The target is an endolysin, whose residues carry no prefix: MDLNKKLVATGFAGALAAAATFIGPEEGLELKPYQDIGKVWTVCYGHTGKDVIPNKYYTQAACDALFKSDLWVSMSGVLRHTQGVTLPEPVLVSFTSFVYNVGENKFKTSTARSLLVQGKFVEACHQLPRWKFAAGLDCSVRANGCHGVWSRRLREEAYCMTGATSK

The starting antibody Fv, with heavy (H:) and light (L:) chains each numbered sequentially: VH: QVQLVQSGSELKKPGASVKVSCKASGYWFWVSDINWVRQAPGQGLEWMGWITTWLDFPTYAQGFTGRFVFSLDTSVSTAYLQISSLKAEDTAVYYCAREKFPKKKADEPPYHNFVWGQGTTVTVSS VL: DIQMTQSPSTLSASVGDRVTITCRASQSTYPILAWYQQKPGKAPKLLIYKHGSAQSGVPSRFSGSGSGTEFTLTISSLQPDDFATYYCQQELFFQMTFGQGTKLEIK

Folding the sequences together gives this model.
């Protein structure tokens, strides 16, 4: 009994480690708050919210603490909305990256979430490239200055597929 | 600037153990992975796996799930590779490598750029 | 797992030659590939990332190209300093996978 609970907890810790490695480079690190393309105050590893203080210099340690919290919030959001199905780790990590970027509310109401709950992991992975817009701009168009959003969706889809098709 | 400084060369007999250290300068905790890479004499680079520093969670490549143990001492910013029951085929240079983080999010995020340790030669006589 | 296969394993060439090293990936879903140079007794040095982007300070004679499953590193005019072993490396989202290496020997 306790061993099985420890194995589940260890498996979840592995997913958090993979998520940190996946998301960190995607977000990059900025110690000084800035506004993104949508005019949203952003700092550290893509941290946003009312707690962002413009003109404050953040320490590396403060950024790492925010990242740990944001990762946990994002992964918990995926798990909360996919109860009743066990996600392969690459699927869980890819959708954690998605939720980290676009927010839990958009995932909650997405076709991708519905497909995950049905166990249709391949189809769910293929939903990720549909999320190619930022501030009303199509990020698959390089001239719009947000191509990184598009390329991230493609990397999320690719990693997701390794889990969705693994046997 | 981040540097990785590894421990010195080791000469060991079969059956012994070795522990290679990889000390990071600068801030290394939280979002940092230490990769281990092996290179046997005259052979190519072989990824052994990685350890996530903020969770102390090792992941081993296929073929490295037995006698090889990754560990950390975060109080001295040091990662370790321990090899038990040494065999002649364990003779190699062992590298640690760590990903540089990008400065901030870009339209095309940079691919992983690694900082490498200088390597540690482990020689198992016989 | 994704496999990386380099060719040739050994290449002999003279100073001034144009040389090409090929790397094939077992899957086409990862278009991101790096090239490393390694000299004896030294750690690998990044030359090309994102299959075609040169790292800062890399001489212009080094270029990378390719897509899908096939990638090339080209040295347009070989110099004595280019004697080394070259590795392709797939940049997975968080894993390193290396080709077996190409030893470039000066004839």
């Amino acid at each position: 009994m306790d061993l099985n609970k420890k194995l589940v907890a260890t498996g979840f810790a592995g997913a958090l480690a993979a998520a940190a490695t996946f998301i960190g480079p995607e977000e990059g690190l900025e110690l000084k708050p800035y506004q993104d393309i949508g005019k949203v105050w952003t700092v550290c590893y893509g941290h946003t919210g009312k707690d962002v203080i413009p003109n404050k210099y953040y320490t590396q340690a403060a950024c790492d603490a925010l990242f740990k919290s944001d990762l946990w919030v994002s992964m918990s959001g995926v798990l909360r909305h996919t109860q009743g199905v066990t996600l392969p780790e690459p699927v869980l990590v890819s959708f954690t990256s998605f939720v980290y970027n676009v927010g839990e509310n958009k995932f909650k109401t997405s076709t991708a979430r519905s497909l995950l709950v049905q166990g249709k992991f391949v189809e769910a992975c293929h939903q990720l490239p549909r999320w190619k817009f930022a501030a009303g701009l199509d990020c698959s168009v390089r001239a719009n200055g947000c191509h990184g959003v598009w390329s991230r969706r493609l990397r999320e889809e690719a990693y997701c597929m390794t889990g969705a098709t693994s046997k | 600037q981040v540097q990785l400084v590894q421990s010195g060369s080791e000469l060991k007999k079969p059956g012994a153990s070795v522990k290679v250290s990889c000390k990071a300068s600068g801030y290394w905790f939280w979002v940092s992975d230490i990769n281990w890479v092996r290179q046997a004499p005259g052979q190519g680079l072989e990824w052994m796996g990685w350890i996530t520093t903020w969770l102390d969670f090792p992941t081993y490549a296929q073929g490295f799930t037995g006698r090889f143990v990754f560990s950390l001492d975060t109080s001295v910013s040091t990662a370790y590779l321990q090899i038990s029951s040494l065999k002649a085929e364990d003779t190699a240079v062992y590298y640690c490598a760590r990903e540089k983080f990008p400065k901030k999010k870009a339209d095309e995020p940079p691919y992983h750029n690694f900082v490498w340790g200088q390597g540690t030669t482990v020689t198992v006589s016989s | 797992d994704i496999q990386m296969t380099q060719s040739p394993s050994t290449l002999s060439a003279s100073v001034g030659d144009r040389v090409t090293i090929t790397c094939r990936a077992s899957q086409s879903t990862y278009p991101i590939l790096a090239w490393y140079q390694q000299k004896p007794g030294k750690a690998p040095k990044l030359l090309i990332y994102k299959h075609g982007s040169a790292q800062s300070g890399v001489p212009s004679r080094f270029s990378g190209s390719g897509s899908g499953t096939e990638f090339t590193l080209t040295i347009s005019s070989l110099q004595p300093d280019d004697f080394a072993t070259y590795y392709c490396q797939q940049e997975l989202f968080f894993q390193m996978t290396f080709g077996q290496g190409t030893k470039l020997e000066i004839k």

All structures and effects on binding described here come from computed models of the complex, not from measurements.

What happens when the starting Fv takes H:F29Q + H:F57V + H:D107N? It scores below the parent sequence, meaning the best design so far. In the parent, H:F57 of CDR-H2 rests on G14, while H:F29 only grazes D64 and H:D107 skims the region around G148. The new design cannot be placed reliably. Valine may cover the glycine less well than a flat ring does, but the mutations cannot be separated.

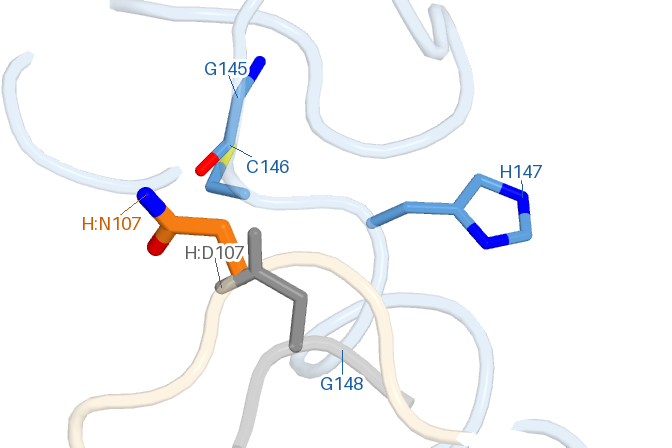
H:D107N near G145, C146, H147 and G148, with the old side chain gray, the new one orange and target residues blue. Only one of the repeated predictions is pictured each time, with dashes for its possible hydrogen bonds; a bond that most other predictions lack is treated as absent in the text.

How does H:L55F + H:F57A + L:Y30S fare? This is a poorer predicted binder. Beforehand, H:L55 lies against A13 and A17, H:F57 covers G14, and L:Y30 of CDR-L1 brushes A158. One ring is added and two are removed, and with no dependable model of the result, the responsible change is unknown.

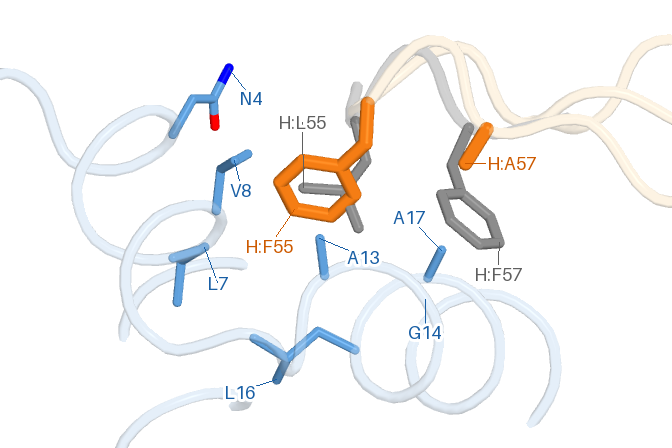
H:L55F + H:F57A beside L7, A13, G14, L16 and A17.

What does H:F101D + H:P102S do in CDR-H3? The design scores below the parent sequence, and its binding geometry is uncertain. H:F101 originally meets G24, P25 and Y45, while H:P102 touches P25 and G28 and shares a backbone hydrogen bond with L29. Aspartate is probably costly to bury on this uncharged patch, and serine may loosen a loop that proline restrains.

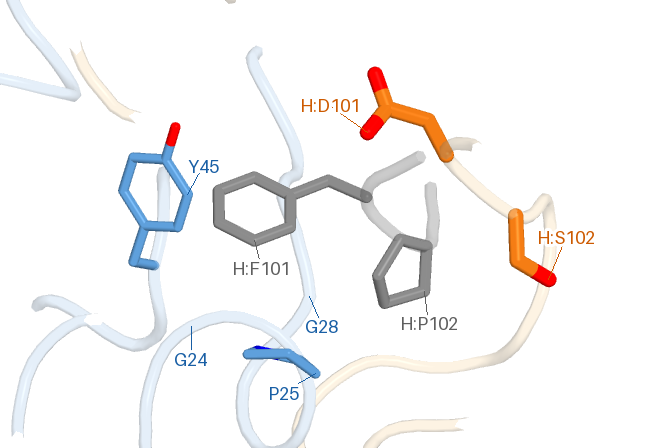
H:F101D + H:P102S overlaid on the earlier pose, with G24, P25, G28 and Y45.

And what of H:F101D + H:D107N? A poorer predicted binder results, without a trustworthy pose. H:P102 is intact here and H:D107 has little contact to lose, so suspicion falls on removing the ring from G24, P25 and Y45, although that mutation is not tested alone.

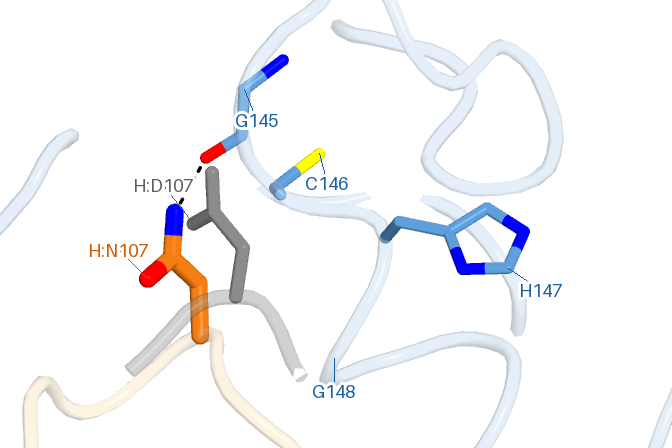
H:D107N alongside target residues G145 to G148.

How does H:W50E + H:F101Y + H:D107S compare? It scores below the parent sequence. Tyrosine preserves the ring at H:101, and serine shortens a peripheral side chain, but glutamate puts a charge where H:W50 of CDR-H2 meets the methyl group of A17. That mismatch is a plausible cause, though the new contacts are unresolved.

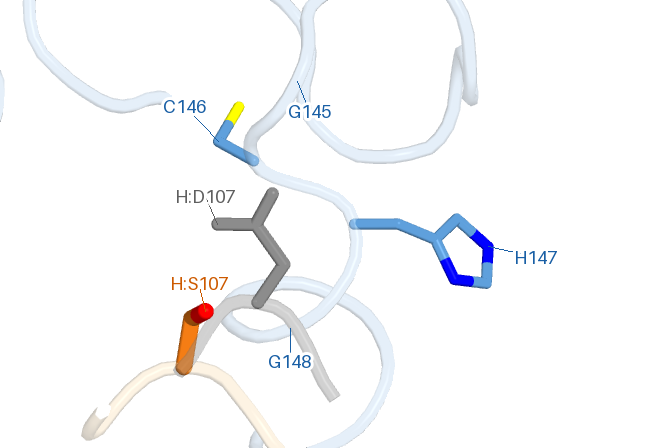
H:D107S near G145, C146, H147 and G148.

What follows from two CDR-H3 tyrosines, H:K104Y + H:D107Y? Predicted binding is poorer. H:K104 makes only glancing contact with E27 through E30, as H:D107 does around G148. Losing a positive charge near two glutamates, or adding bulk, could matter, but the model is too uncertain to say.

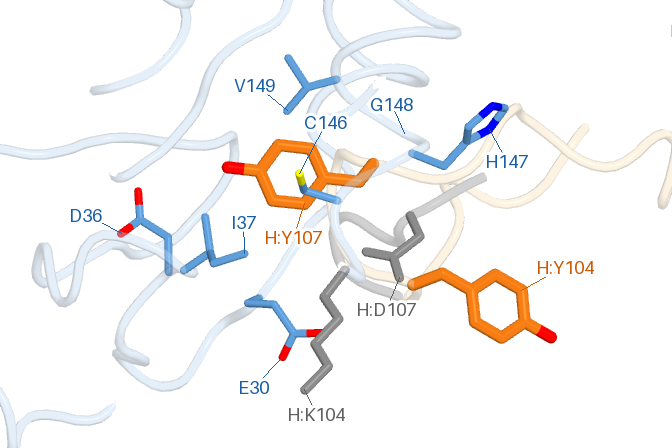
H:K104Y + H:D107Y with E30, D36, I37 and C146 to V149.

Where does H:F57T + H:P102N + L:Y30H land? It lands below the parent sequence, with no settled placement. Polar side chains replace the ring over G14 and the proline against P25 and G28, which may weaken both contacts. The effect of histidine near A158 is unclear.

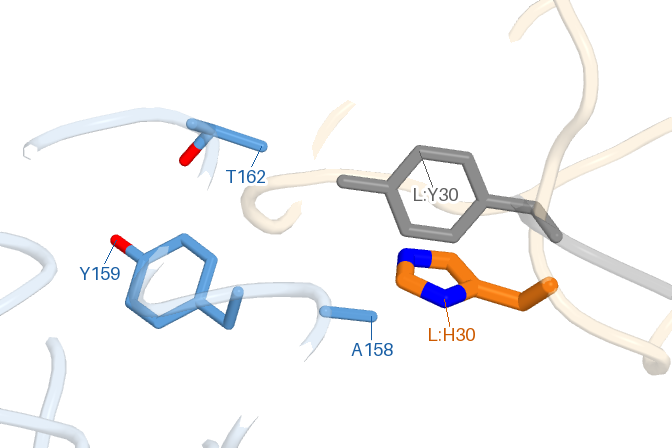
L:Y30H overlaid on the earlier pose, near A158, Y159 and T162.

What does H:L55F do alone? It scores above the starting Fv and becomes the parent sequence. Phenylalanine keeps leucine's contacts with A13 and A17 and also reaches L7 and L16, apparently filling a hydrophobic helical surface more completely, even as H:P102 slips off P25. The earlier setback with this mutation therefore seems to involve its companions, H:F57A and L:Y30S.

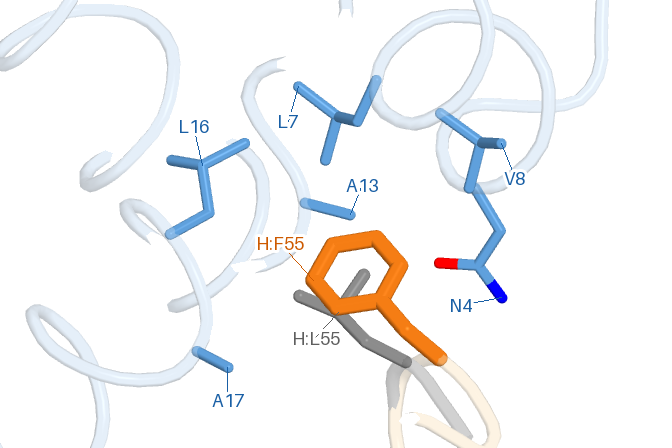
H:L55F among N4, L7, V8, A13, L16 and A17.

What is the effect of L:F93A in CDR-L3? The design scores far below the parent sequence. L:F93 lies across A158, Y159 and T162 on a target helix, and a methyl group cannot span that surface. No reliable pose remains, suggesting that this parent depends on the ring as a light-chain anchor.

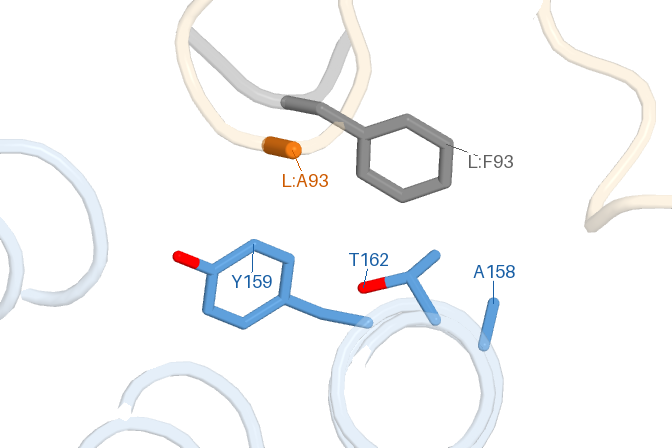
L:F93A facing A158, Y159 and T162.

How about H:Y27R + H:F55Y? This is a much poorer predicted binder, with unresolved contacts. In the parent, H:Y27 of CDR-H1 leans on Q60 and hydrogen bonds to D64, while H:F55 sits among L7, A13, L16 and A17. A hydroxyl may lack a partner in that nonpolar site, or flexible arginine may substitute badly for the CDR-H1 ring.

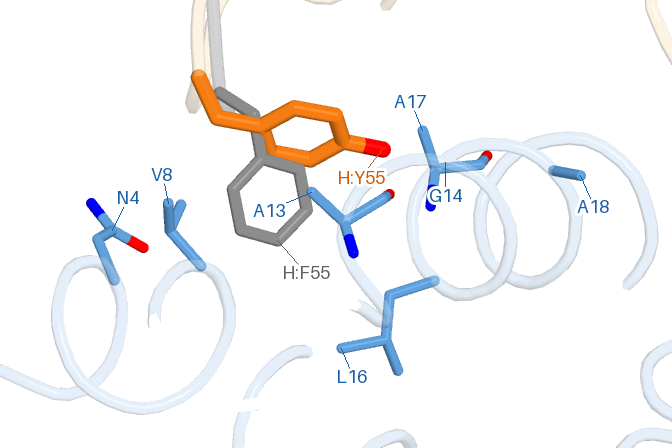
H:F55Y overlaid on the earlier pose, near N4, V8, A13, L16 and A17.

What comes of H:W54L + H:F57W in CDR-H2? The pair scores above the parent sequence and is carried forward. H:W54 contacts L16, A20, K68 and L71 and hydrogen bonds to N4, whereas leucine settles against D64, F67 and K68. H:F55 now reaches A20, perhaps using the vacated room. Meanwhile, the broader ring of H:W57 extends from G14 to A13 and A17, whose small side chains leave the helix accessible. H:P102 also regains P25, and H:P109 meets R155. Either mutation could supply the gain.

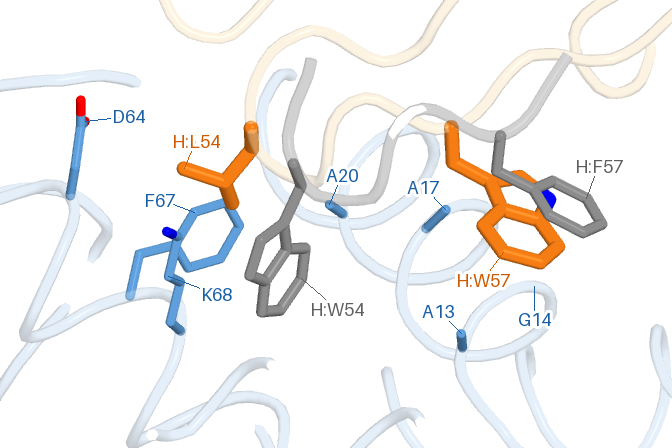
H:W54L + H:F57W with A13, G14, A17, A20, D64, F67 and K68.

How does H:W30L + H:D107H + L:Y30E perform? It scores below the parent sequence. H:30 trades L29 for Q60. H:D107, which by now touches G148 and makes a hydrogen bond involving backbone with S151, gives way to a histidine with no lasting contact. Glutamate at L:30 fails to hold R155 as tyrosine does, despite the complementary charge. H:P102 also loses G28 and its bond to L29, so the cost may be spread over several loops.

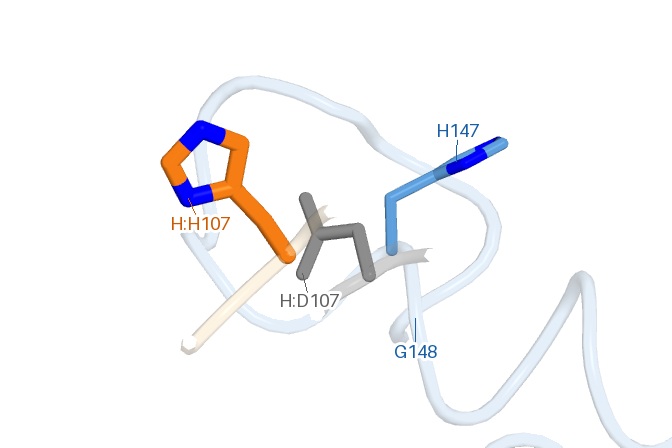
H:D107H beside H147 and G148.

What does H:E108G change? It gives a poorer predicted binder. The glutamate only skims S151 and R155, and glycine still grazes R155, so direct contacts explain little. Elsewhere, H:P102 loses G28 and its backbone bond to L29, and H:D107 leaves G148. Glycine's flexibility may unsettle CDR-H3 as a whole.

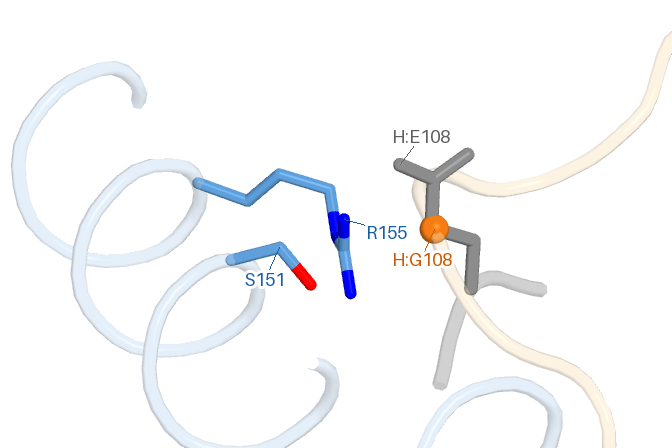
H:E108G near S151 and R155.

What results from H:W30S + H:W57Y + H:K103R? A better predicted binder emerges and becomes the parent sequence. H:S30 exchanges tryptophan's contact with L29 for a hydrogen bond to D64, a natural partner for a hydroxyl. H:Y57 still covers A13, G14 and A17. Where H:K103 merely brushes L29 and E30, H:R103 bonds to L29 backbone to backbone, so any role for its side chain there is probably indirect. H:D33 packs less against T21. The new hydrogen bonds may explain the gain, though no mutation is isolated.

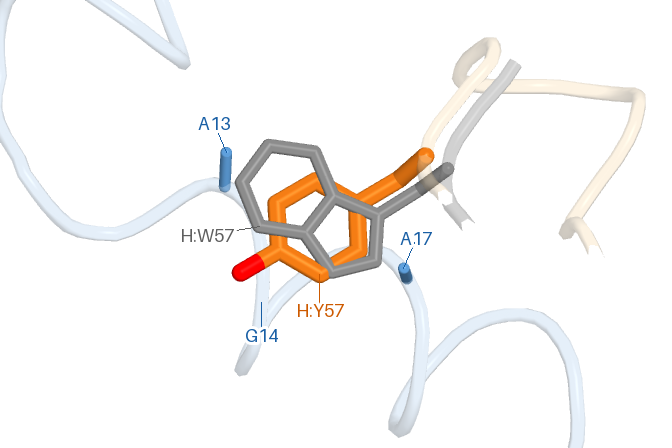
H:W57Y over A13, G14 and A17.

How does CDR-H2 respond to H:T52L? The design falls far below the parent sequence. Both side chains touch A17, but with leucine, H:W50 loses T21, H:K105 loses E27, and the H:P102 bond to L29 disappears. New contacts of H:V31 with F67 and H:H112 with P25 do not compensate. The larger residue may act as a wedge that shifts the interface.

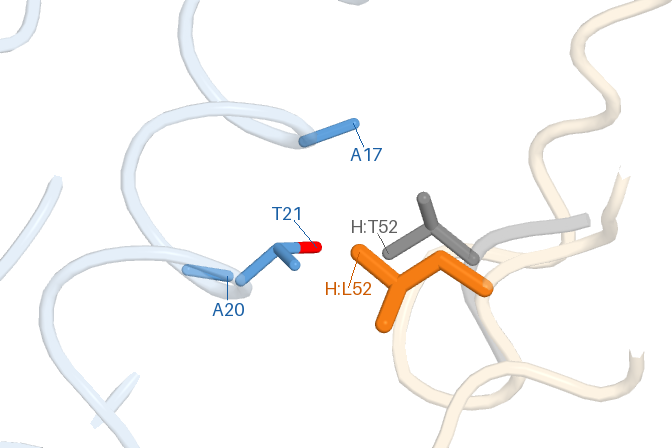
H:T52L beside A17, A20 and T21.

What happens with L:F93D? Predicted binding is much poorer, and the complex cannot be modelled with confidence. In this parent the ring sits among F22, A158, Y159 and T162. Aspartate would give up that packing and probably shed water without finding a countercharge.

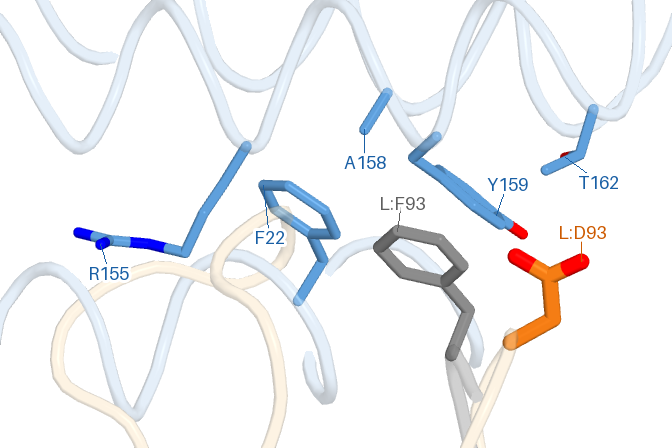
L:F93D overlaid on the earlier pose, with F22, R155, A158, Y159 and T162.

Where does H:F29Y + H:D33P + L:F93A stand? It scores above the parent sequence and is kept. H:Y29 rests on target L29, where phenylalanine has no stable contact, and H:P33 replaces a hydrogen bond to T21 with packing. L:A93 retains F22 and Y159 but gives up A158 and T162. Around them, L:L92 picks up A158, L:F94 gains P25 and H:V31 gains F67. H:F101 loses L29, and H:P102 loses both P25 and its L29 bond, so that bond is evidently dispensable here. Since L:F93A alone scores far below an earlier parent, the accompanying or intervening mutations probably permit a fit that tolerates alanine. Nothing shows that alanine itself helps.

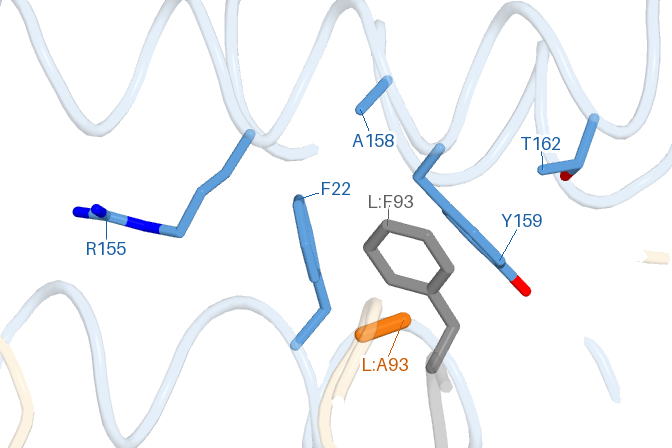
L:F93A with F22, R155, A158, Y159 and T162.

This last design is the best overall, and a far better predicted binder than the starting Fv: VH: QVQLVQSGSELKKPGASVKVSCKASGYWYSVSPINWVRQAPGQGLEWMGWITTLFDYPTYAQGFTGRFVFSLDTSVSTAYLQISSLKAEDTAVYYCAREKFPRKKADEPPYHNFVWGQGTTVTVSS VL: DIQMTQSPSTLSASVGDRVTITCRASQSTYPILAWYQQKPGKAPKLLIYKHGSAQSGVPSRFSGSGSGTEFTLTISSLQPDDFATYYCQQELAFQMTFGQGTKLEIK

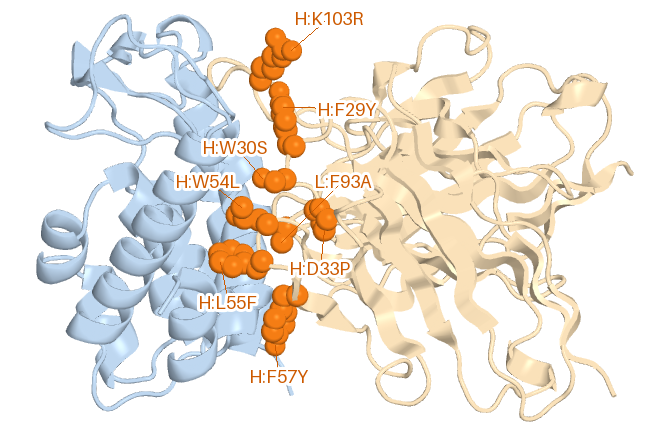
The final complex, with the target pale blue, the binder pale orange and side chains that differ from the start as orange spheres.

The retained mutations are H:F29Y + H:W30S + H:D33P + H:W54L + H:L55F + H:F57Y + H:K103R + L:F93A. Against this target, the predictions favor a close hydrophobic fit between CDR-H2 and the helical surface from L7 to T21. The clearest evidence supports phenylalanine at H:55 and threonine over the larger leucine at H:52. Combined mutations also point to an aromatic ring at H:57 over A13, G14 and A17, tryptophan at H:50, and leucine at H:54 against F67 and K68.

Around that core, the favored model uses hydroxyl-bearing residues for polar partners: H:Y27 bonds to Q60, H:S30 to D64, and H:Y111 to E26 and R155. CDR-H3 holds P25 through H:F101 and H:P109 and pairs its backbone with L29. The light chain offers nonpolar residues at L:92 to L:94 to F22, A158 and Y159, and lays L:Y30 against R155.

The predictions disfavor acidic residues on nonpolar patches, clearly at L:93 and more tentatively at H:50 and H:101, as well as glycine at H:108. They tolerate removing the L:93 ring only in a design where neighboring residues take up more of the packing.